The target is a TIGR02450 family Trp-rich protein from Pseudomonadota.

Target sequence: MPTHRLNPNKLLMSKWTSTSPQQKEKHFLVTQLIRNEADMVVDCIIEAVINRNQYQLPWQNLTSATDWQQGWK

Starting nanobody, numbered sequentially along the chain: QVQLQESGGGLVQAGGSLRLSCAASGSFFSNGPMGWYRQAPGKQRELVAAISYRGSTKYANSVKGRFTISRDNAANTVYLQMNSLKPEDTAVYYCNVLGPLRGGINKIYWGQGTQVTVSS

This is the structural model for those sequences.
């Protein structure tokens, strides 16, 4: 249950490394934040550096240190 | 793979209406949310509206009361009814669909976009 402490409002353009890469997709960039009607971040869009594939996930998924490392490692 | 094709864009006078359609096709169908985004020149792409498979909707504040998103799950098609159009609605409109969760994340499939131009 290790977790990162994150401020979701500061995630834009942050760099991430998947601890279990699939399809050689190891390094990611947060390219967009998605907000609800109360202007709170709910999701982010991340882009794999190697192929530019884009994914949407709840921002809280990045808090899992089991699944994600901060930075491009 | 999923393919998305938008249609229904064009040139319209301010105050007019347009209806956008976006059909999903391909070797894999998703029960994922579908949505519409738009991008004006020099601006970031922004969410316009999204709809879940079960019909729950979300709208950008700038379009509430004027735009309506709907979907036909049997046809794998999402629609955007745009009423009371304003020049600031001018943009390329993109549809998307989220693929199934794999590893806790959803792959995004995007259409190629359709131009909407609202003249004053």
């Amino acid at each position: 249950m290790p977790t990162h402490r994150l401020n979701p409002n500061k995630l834009l353009m942050s760099k991430w490394t998947s601890t279990s890469p699939q399809q050689k997709e190891k390094h990611f960039l947060v390219t967009q934040l998605i907000r609800n009607e109360a202007d709170m971040v709910v999701d982010c869009i991340i882009e794999a550096v190697i192929n530019r594939n884009q994914y949407q996930l709840p921002w809280q998924n990045l808090t899992s240190a089991t699944d994600w490392q901060q930075g491009w490692k | 793979q999923v393919q998305l094709q938008e249609s229904g864009g064009g040139l319209v006078q301010a105050g007019g209406s347009l209806r956008l359609s976006c059909a999903a096709s391909g070797s894999f169908f998703s029960n994922g949310p579908m949505g519409w985004y738009r991008q004006a020149p020099g601006k970031q792409r922004e969410l316009v509206a999204a709809i879940s498979y079960r019909g729950s909707t979300k709208y950008a504040n700038s379009v509430k009361g004027r735009f309506t998103i709907s979907r036909d799950n049997a046809a794998n098609t999402v629609y955007l009814q745009m009423n009371s159009l304003k020049p600031e609605d001018t943009a390329v409109y993109y549809c998307n669909v989220l693929g199934p969760l794999r590893g806790g994340i959803n792959k995004i499939y995007w259409g190629q976009g359709t131009q909407v131009t609202v003249s004053s």

All structures and binding outcomes here are computed predictions, not measurements.

Q: The first trial pairs Y59N in the binder's CDR2 with L98K in CDR3. Y59 has no steady contact, while L98 rests against target Q56. What is the expected affinity change?

A: A decrease, so the starting design remains the parent, the best so far. No reliable pose emerges. A charged lysine may replace leucine's packing poorly, though Y59N could also contribute.

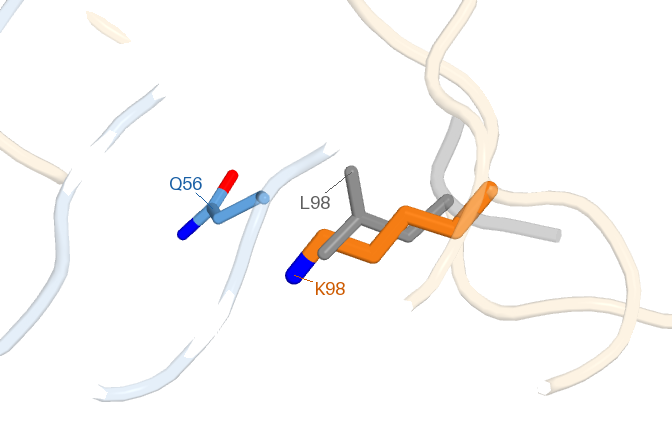
L98K beside target Q56, with the old side chain gray, the new one orange and target residues blue. Each close-up shows one of several predicted models, with close polar atoms joined by dashes; the text goes by what most predictions agree on, which may be fewer bonds.

Q: CDR3 residue I105 packs against target Y55 and L57. Binder I108 touches target I45, Q54, Y55 and Q56 and shares a backbone hydrogen bond with Q54. What verdict would you give I105E with I108E?

A: Unfavourable; predicted binding goes down. The pose is uncertain, probably because two carboxylates are costly to bury against this uncharged strand.

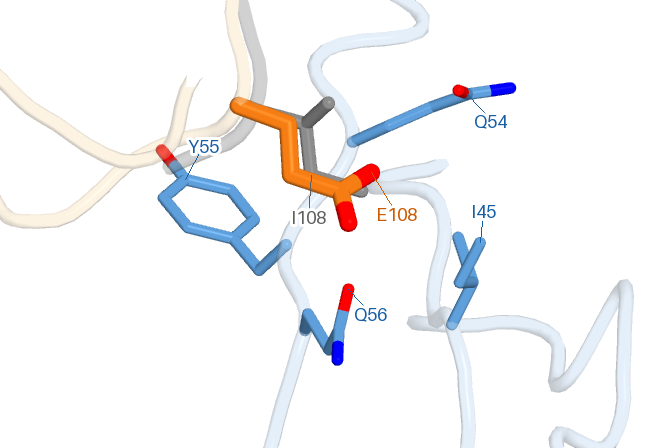
I108E overlaid on the parent's pose, with target I45, Q54, Y55 and Q56.

Q: L98A and I108R alter two binder side chains that lie against target Q56. Would you call the result a stronger or weaker binder?

A: Weaker, by prediction, with no dependable pose. Alanine offers less packing surface, and arginine may be too long and polar for the site by target I45.

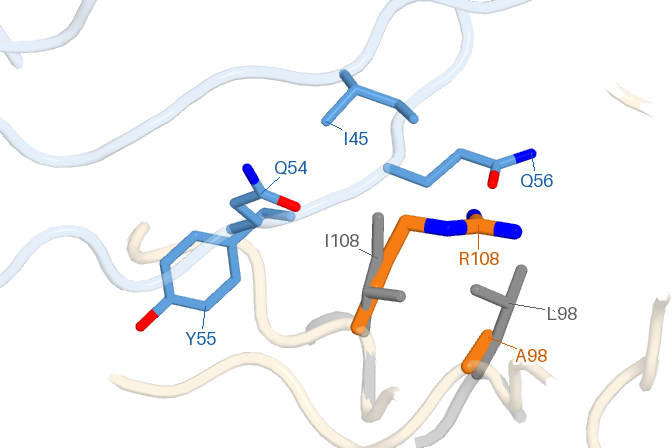
I108R and L98A overlaid on the parent's pose, with target I45, Q54, Y55 and Q56.

Q: I105Y and I108V change the two isoleucines flanking target Y55. How is affinity expected to move?

A: Sharply up, and this becomes the parent. Y105 keeps target Y55 and L57 and also reaches W68, while V108 retains isoleucine's contacts. The pose shifts: binder Y37 meets target I34 and binder Q44 meets L33 and R35, while hydrogen bonds from binder R45 to Q32 and W110 to Q54 disappear. The larger ring may help, but neither substitution is isolated.

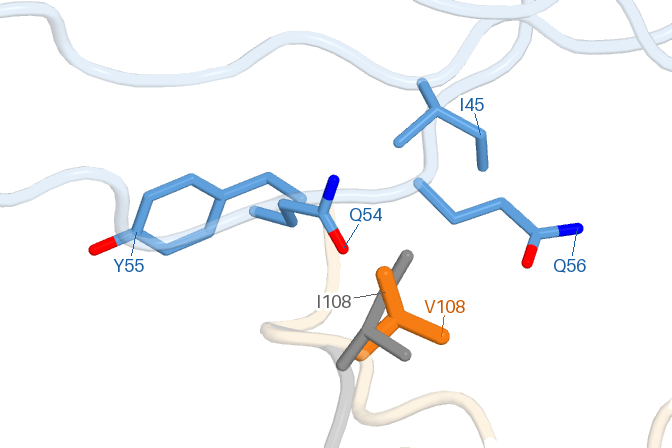
I108V with target I45, Q54, Y55 and Q56.

Q: In CDR3, R102 forms a salt bridge with target E25 and leans on Y55, and N106 pairs backbones with target Q56. What is your verdict on R102G with N106D?

A: Very unfavourable; predicted binding falls steeply and no clear pose forms. Glycine cannot make the salt bridge, and aspartate adds negative charge to a loop that approaches E25, so either could hurt.

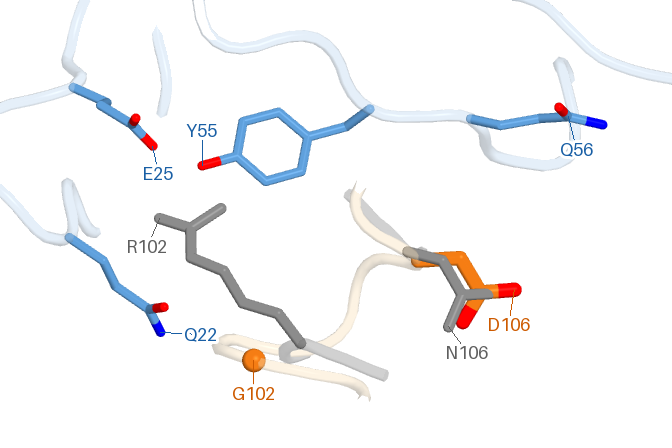
R102G and N106D with target Q22, E25, Y55 and Q56.

Q: Binder Y105 covers target Y55, L57 and W68, and V108 sits against I45 and Q54 through Q56. Do Y105L and V108Q make a stronger or weaker binder?

A: Much weaker, as modelled, without a settled pose. Leucine may miss W68, and glutamine brings a polar amide where hydrocarbon had packed.

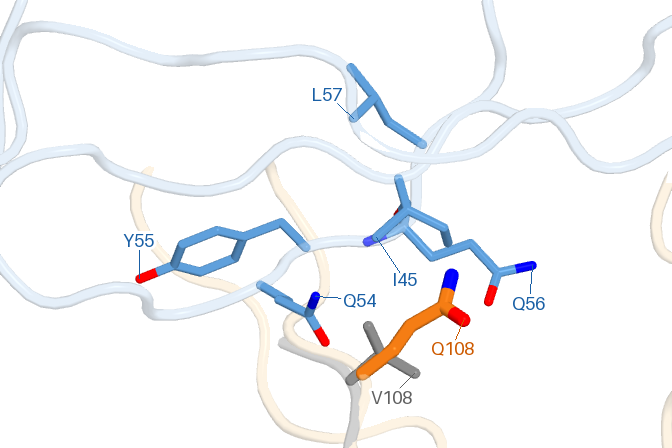
V108Q overlaid on the parent's pose, with target I45, Q54, Y55, Q56 and L57.

Q: Binder L98 now only grazes target Q56, while Y105 lies on Y55, L57 and W68. What affinity change do you expect from L98W with Y105D?

A: A large predicted decrease, with no trustworthy pose. Tryptophan may crowd the interface, and aspartate probably suits that hydrophobic patch poorly.

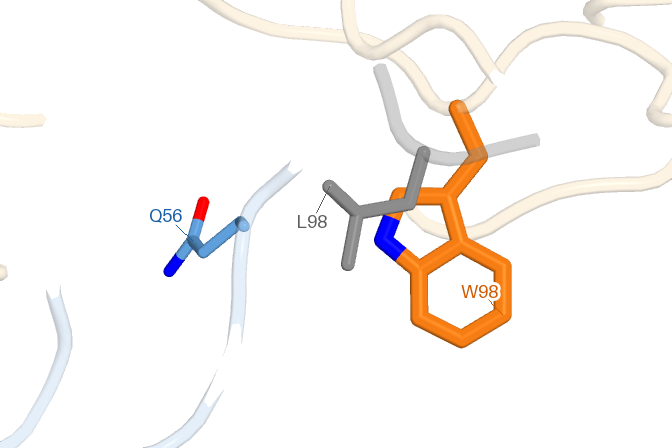
L98W overlaid on the parent's pose, with target Q56.

Q: K58 in CDR2 has no lasting contact, and binder N106 bonds to target Q56 through its backbone. How would you judge K58Q with N106R?

A: Favourable; predicted binding goes up, and both substitutions carry forward. Q58 brushes target R35, N36 and E37, and R106 keeps the backbone bond. The pose shifts again: binder R45 regains target Q32, binder Y37 moves from I34 to Q32, binder N61 bonds to E37's backbone, and binder Q44 loses its contacts. Removing lysine's charge near R35 may help, though the credit cannot be divided.

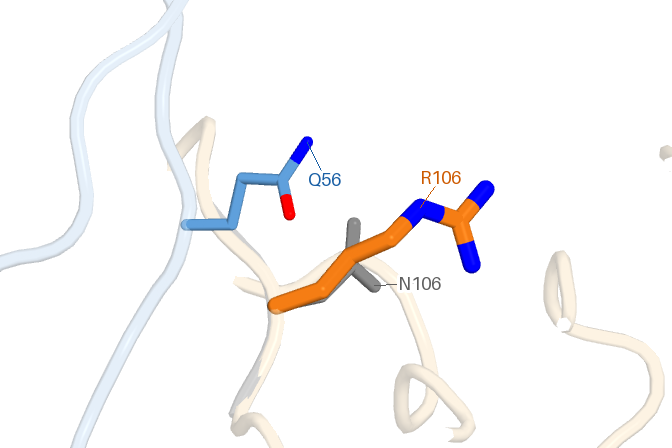
N106R with target Q56.

Q: Q58Y and R106V replace the binder's light touch on target R35 through E37 and its backbone partner for Q56. Stronger or weaker?

A: Far weaker in the prediction, and the pose is unresolved. Tyrosine may be too bulky at 58. Valine can make the same backbone bond, so the contacts leave its role unexplained.

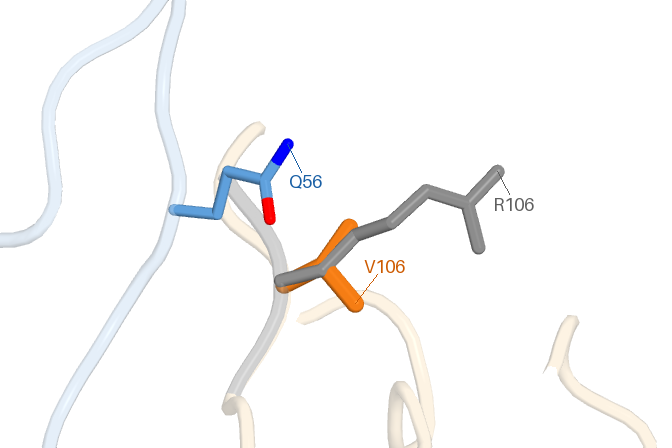
R106V with target Q56.

Q: Binder Y105 now rests on target Y55 and L57, and V108 on Q54 through Q56. What is the expected affinity change for Y105V with V108L?

A: A large decrease. V105 keeps both partners, but L108 touches target I45 and Q54 while losing Y55 and Q56. Binder Y37 and R45 release target Q32, and binder N61 loses its bond to E37. Leucine's different branching may fit the strand less well.

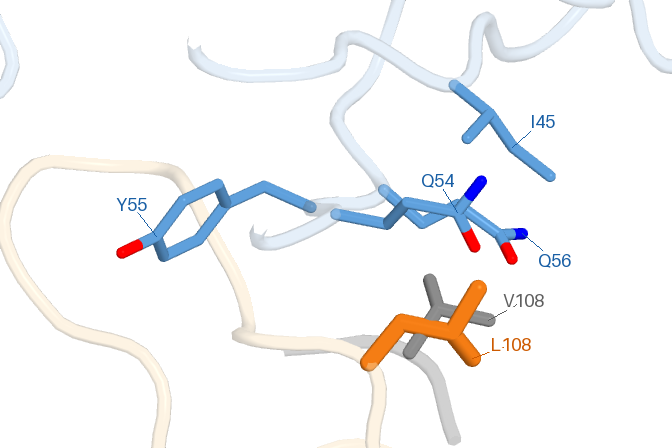
V108L with target I45, Q54, Y55 and Q56.

Q: Binder Y59 skims target E37, and L98 packs against Q56. What verdict would you give Y59F with L98F?

A: Strongly unfavourable for predicted binding. F59 has no steady contact, while F98 still meets Q56. Binder Y37 gains target I34 and a hydrogen bond to Q56, binder N61 bonds differently to E37, and both contacts with Q32 vanish. The bulkier F98 may displace the framework.

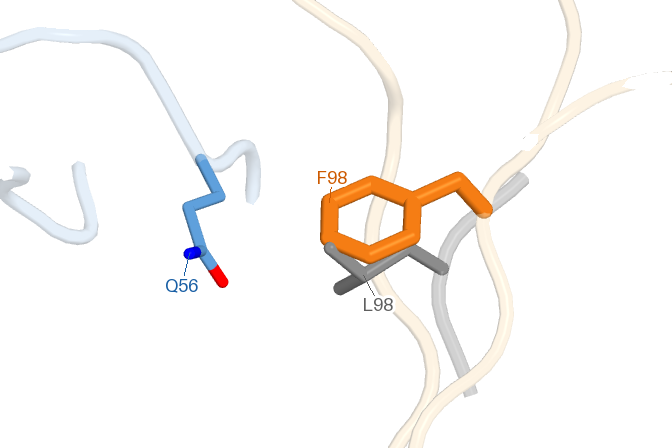
L98F with target Q56.

Q: Binder Q58 lies at the edge of target R35 through E37, and R106 pairs with Q56. Would Q58I with R106Y bind more strongly or more weakly?

A: Much more weakly, the prediction says. Y106 keeps the backbone bond, but I58 makes no stable contact. Binder R45 loses its bond to target Q32, and binder N61 and K64 lose contacts with E37. That polar edge may suit an amide better than a hydrocarbon.

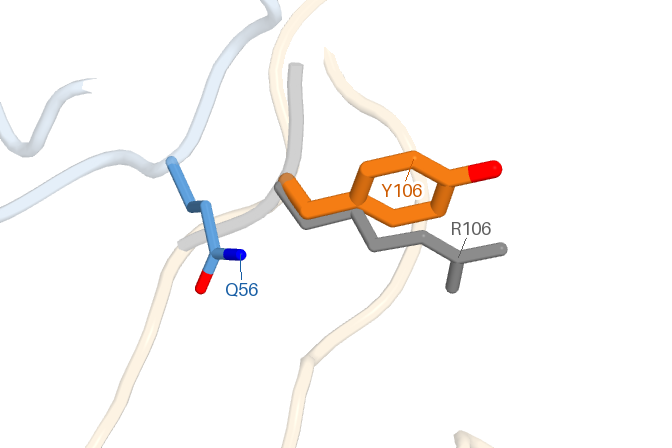
R106Y with target Q56.

Q: Binder L98 and R106 both meet target Q56, by packing and backbone bonding respectively. What should L98Y with R106I do to affinity?

A: A steep drop is predicted, with no convincing pose. A ring may again crowd position 98, and isoleucine removes a charge the loop may benefit from.

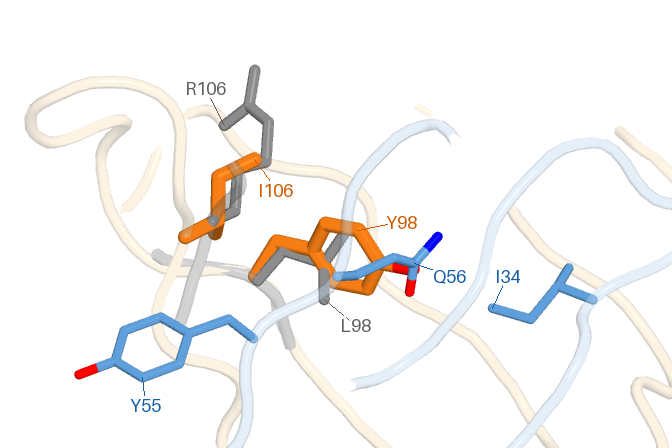
R106I and L98Y overlaid on the parent's pose, with target I34, Y55 and Q56.

Q: What is your verdict on Y59N with R106L, given that binder Y59 grazes target E37 and R106 bonds to Q56's backbone?

A: Very unfavourable; modelled binding drops and the pose is indeterminate. Such modest side-chain contacts do not explain this, although every hydrophobic replacement of R106 so far accompanies a loss.

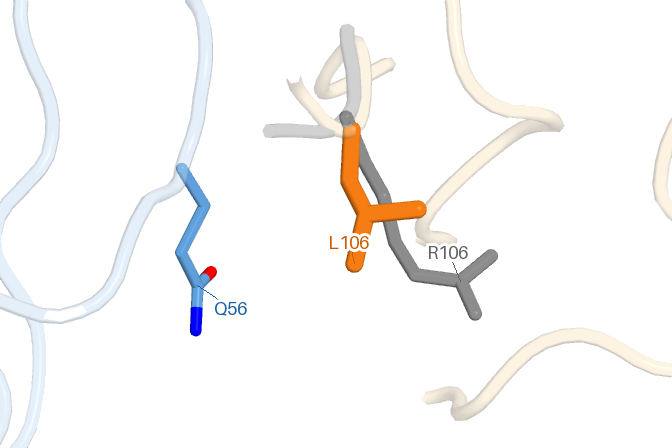
R106L with target Q56.

Q: Binder Y105 packs on target Y55 and L57, and V108 along Q54 through Q56. With Y105R and V108I, is the binder stronger or weaker?

A: Much stronger, by prediction, making this the parent. I108 adds target I45 to valine's contacts. R105 keeps Y55 but loses L57, and binder Y37 leaves target Q32. Isoleucine's extra carbon may fill the site better, and arginine may lie favourably against the tyrosine ring, but their effects are not separated.

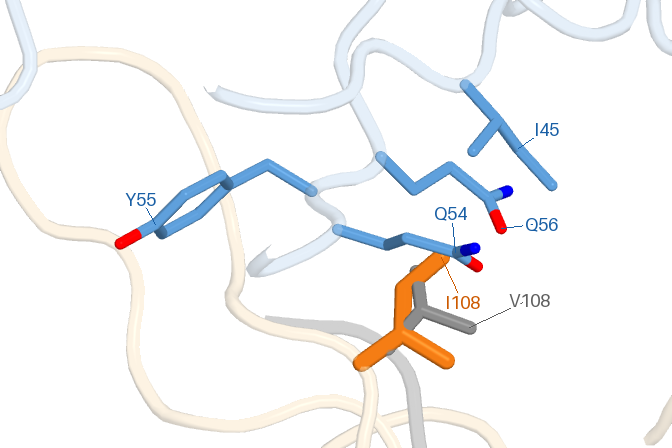
V108I with target I45, Q54, Y55 and Q56.

Q: In CDR3, L98 contacts target Q56 and G103 just reaches target Q22. What affinity change is expected for L98P with G103S?

A: A large decrease, with no reliable pose. Proline restricts the backbone and serine is less flexible than glycine, so the loop may be distorted.

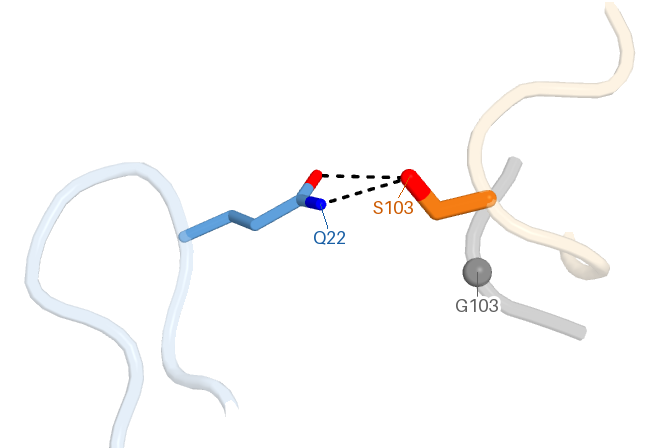
G103S with target Q22.

Q: Binder G104 hydrogen-bonds through its backbone to target N61, and I108 packs against I45 and Q54 through Q56. How would you judge G104V with I108H?

A: Strongly unfavourable; predicted binding falls and no firm pose remains. Valine may hinder a turn that glycine allows, and histidine's polar ring probably fits isoleucine's site poorly.

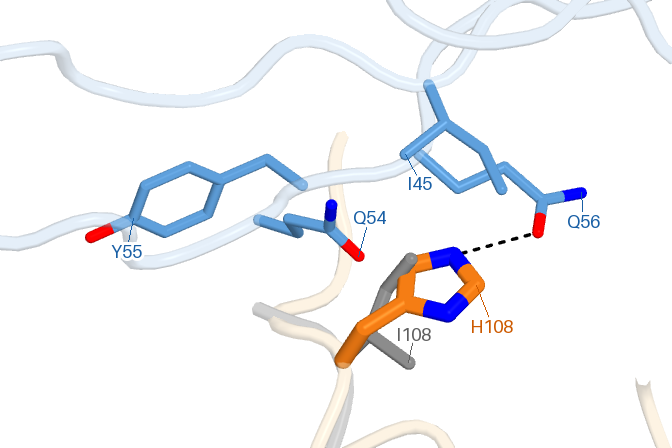
I108H with target I45, Q54, Y55 and Q56.

The best design overall carries K58Q, I105R and N106R, with isoleucine restored at 108. It has a confidently modelled interface and is predicted to bind far better than the starting nanobody.

Final sequence: QVQLQESGGGLVQAGGSLRLSCAASGSFFSNGPMGWYRQAPGKQRELVAAISYRGSTQYANSVKGRFTISRDNAANTVYLQMNSLKPEDTAVYYCNVLGPLRGGRRKIYWGQGTQVTVSS

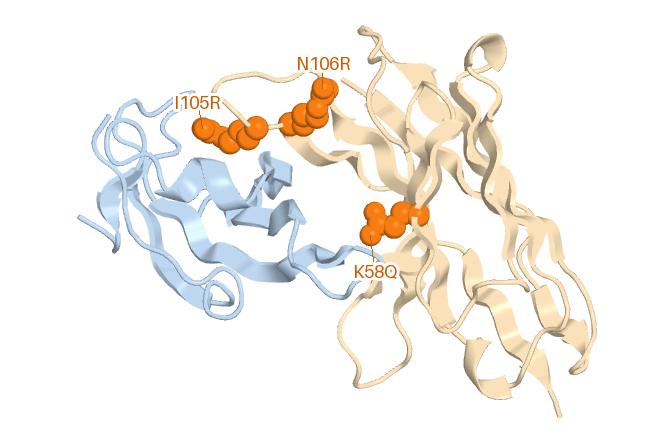
The final complex, with the target pale blue, the binder pale orange and side chains that differ from the start as orange spheres.

The predictions favour a CDR3 that runs along the target's N53 to Q56 strand, with backbone bonds from binder 106 to Q56 and from 108 to Q54. Position 108 prefers a beta-branched hydrophobic side chain, with isoleucine in the best design. Arginine or tyrosine suits 105 against target Y55, arginine suits 106, and leucine suits 98 against Q56. Binder K107 packs on target N53 and Y55, and G104 bonds to target N61.

Outside CDR3, the favoured design has glutamine at 58, bonded to the backbone of target R35. Its framework adds R45 bonding to target Q32, W110 bonding to Q54, and K64 forming a salt bridge with E37.

Since substitutions come in pairs, the cautions are inferences. The predictions disfavour acidic residues at 105 or 106, polar residues or leucine at 108, hydrophobic residues at 58 or 106, and replacing L98, Y59, R102 or the glycines at 103 and 104.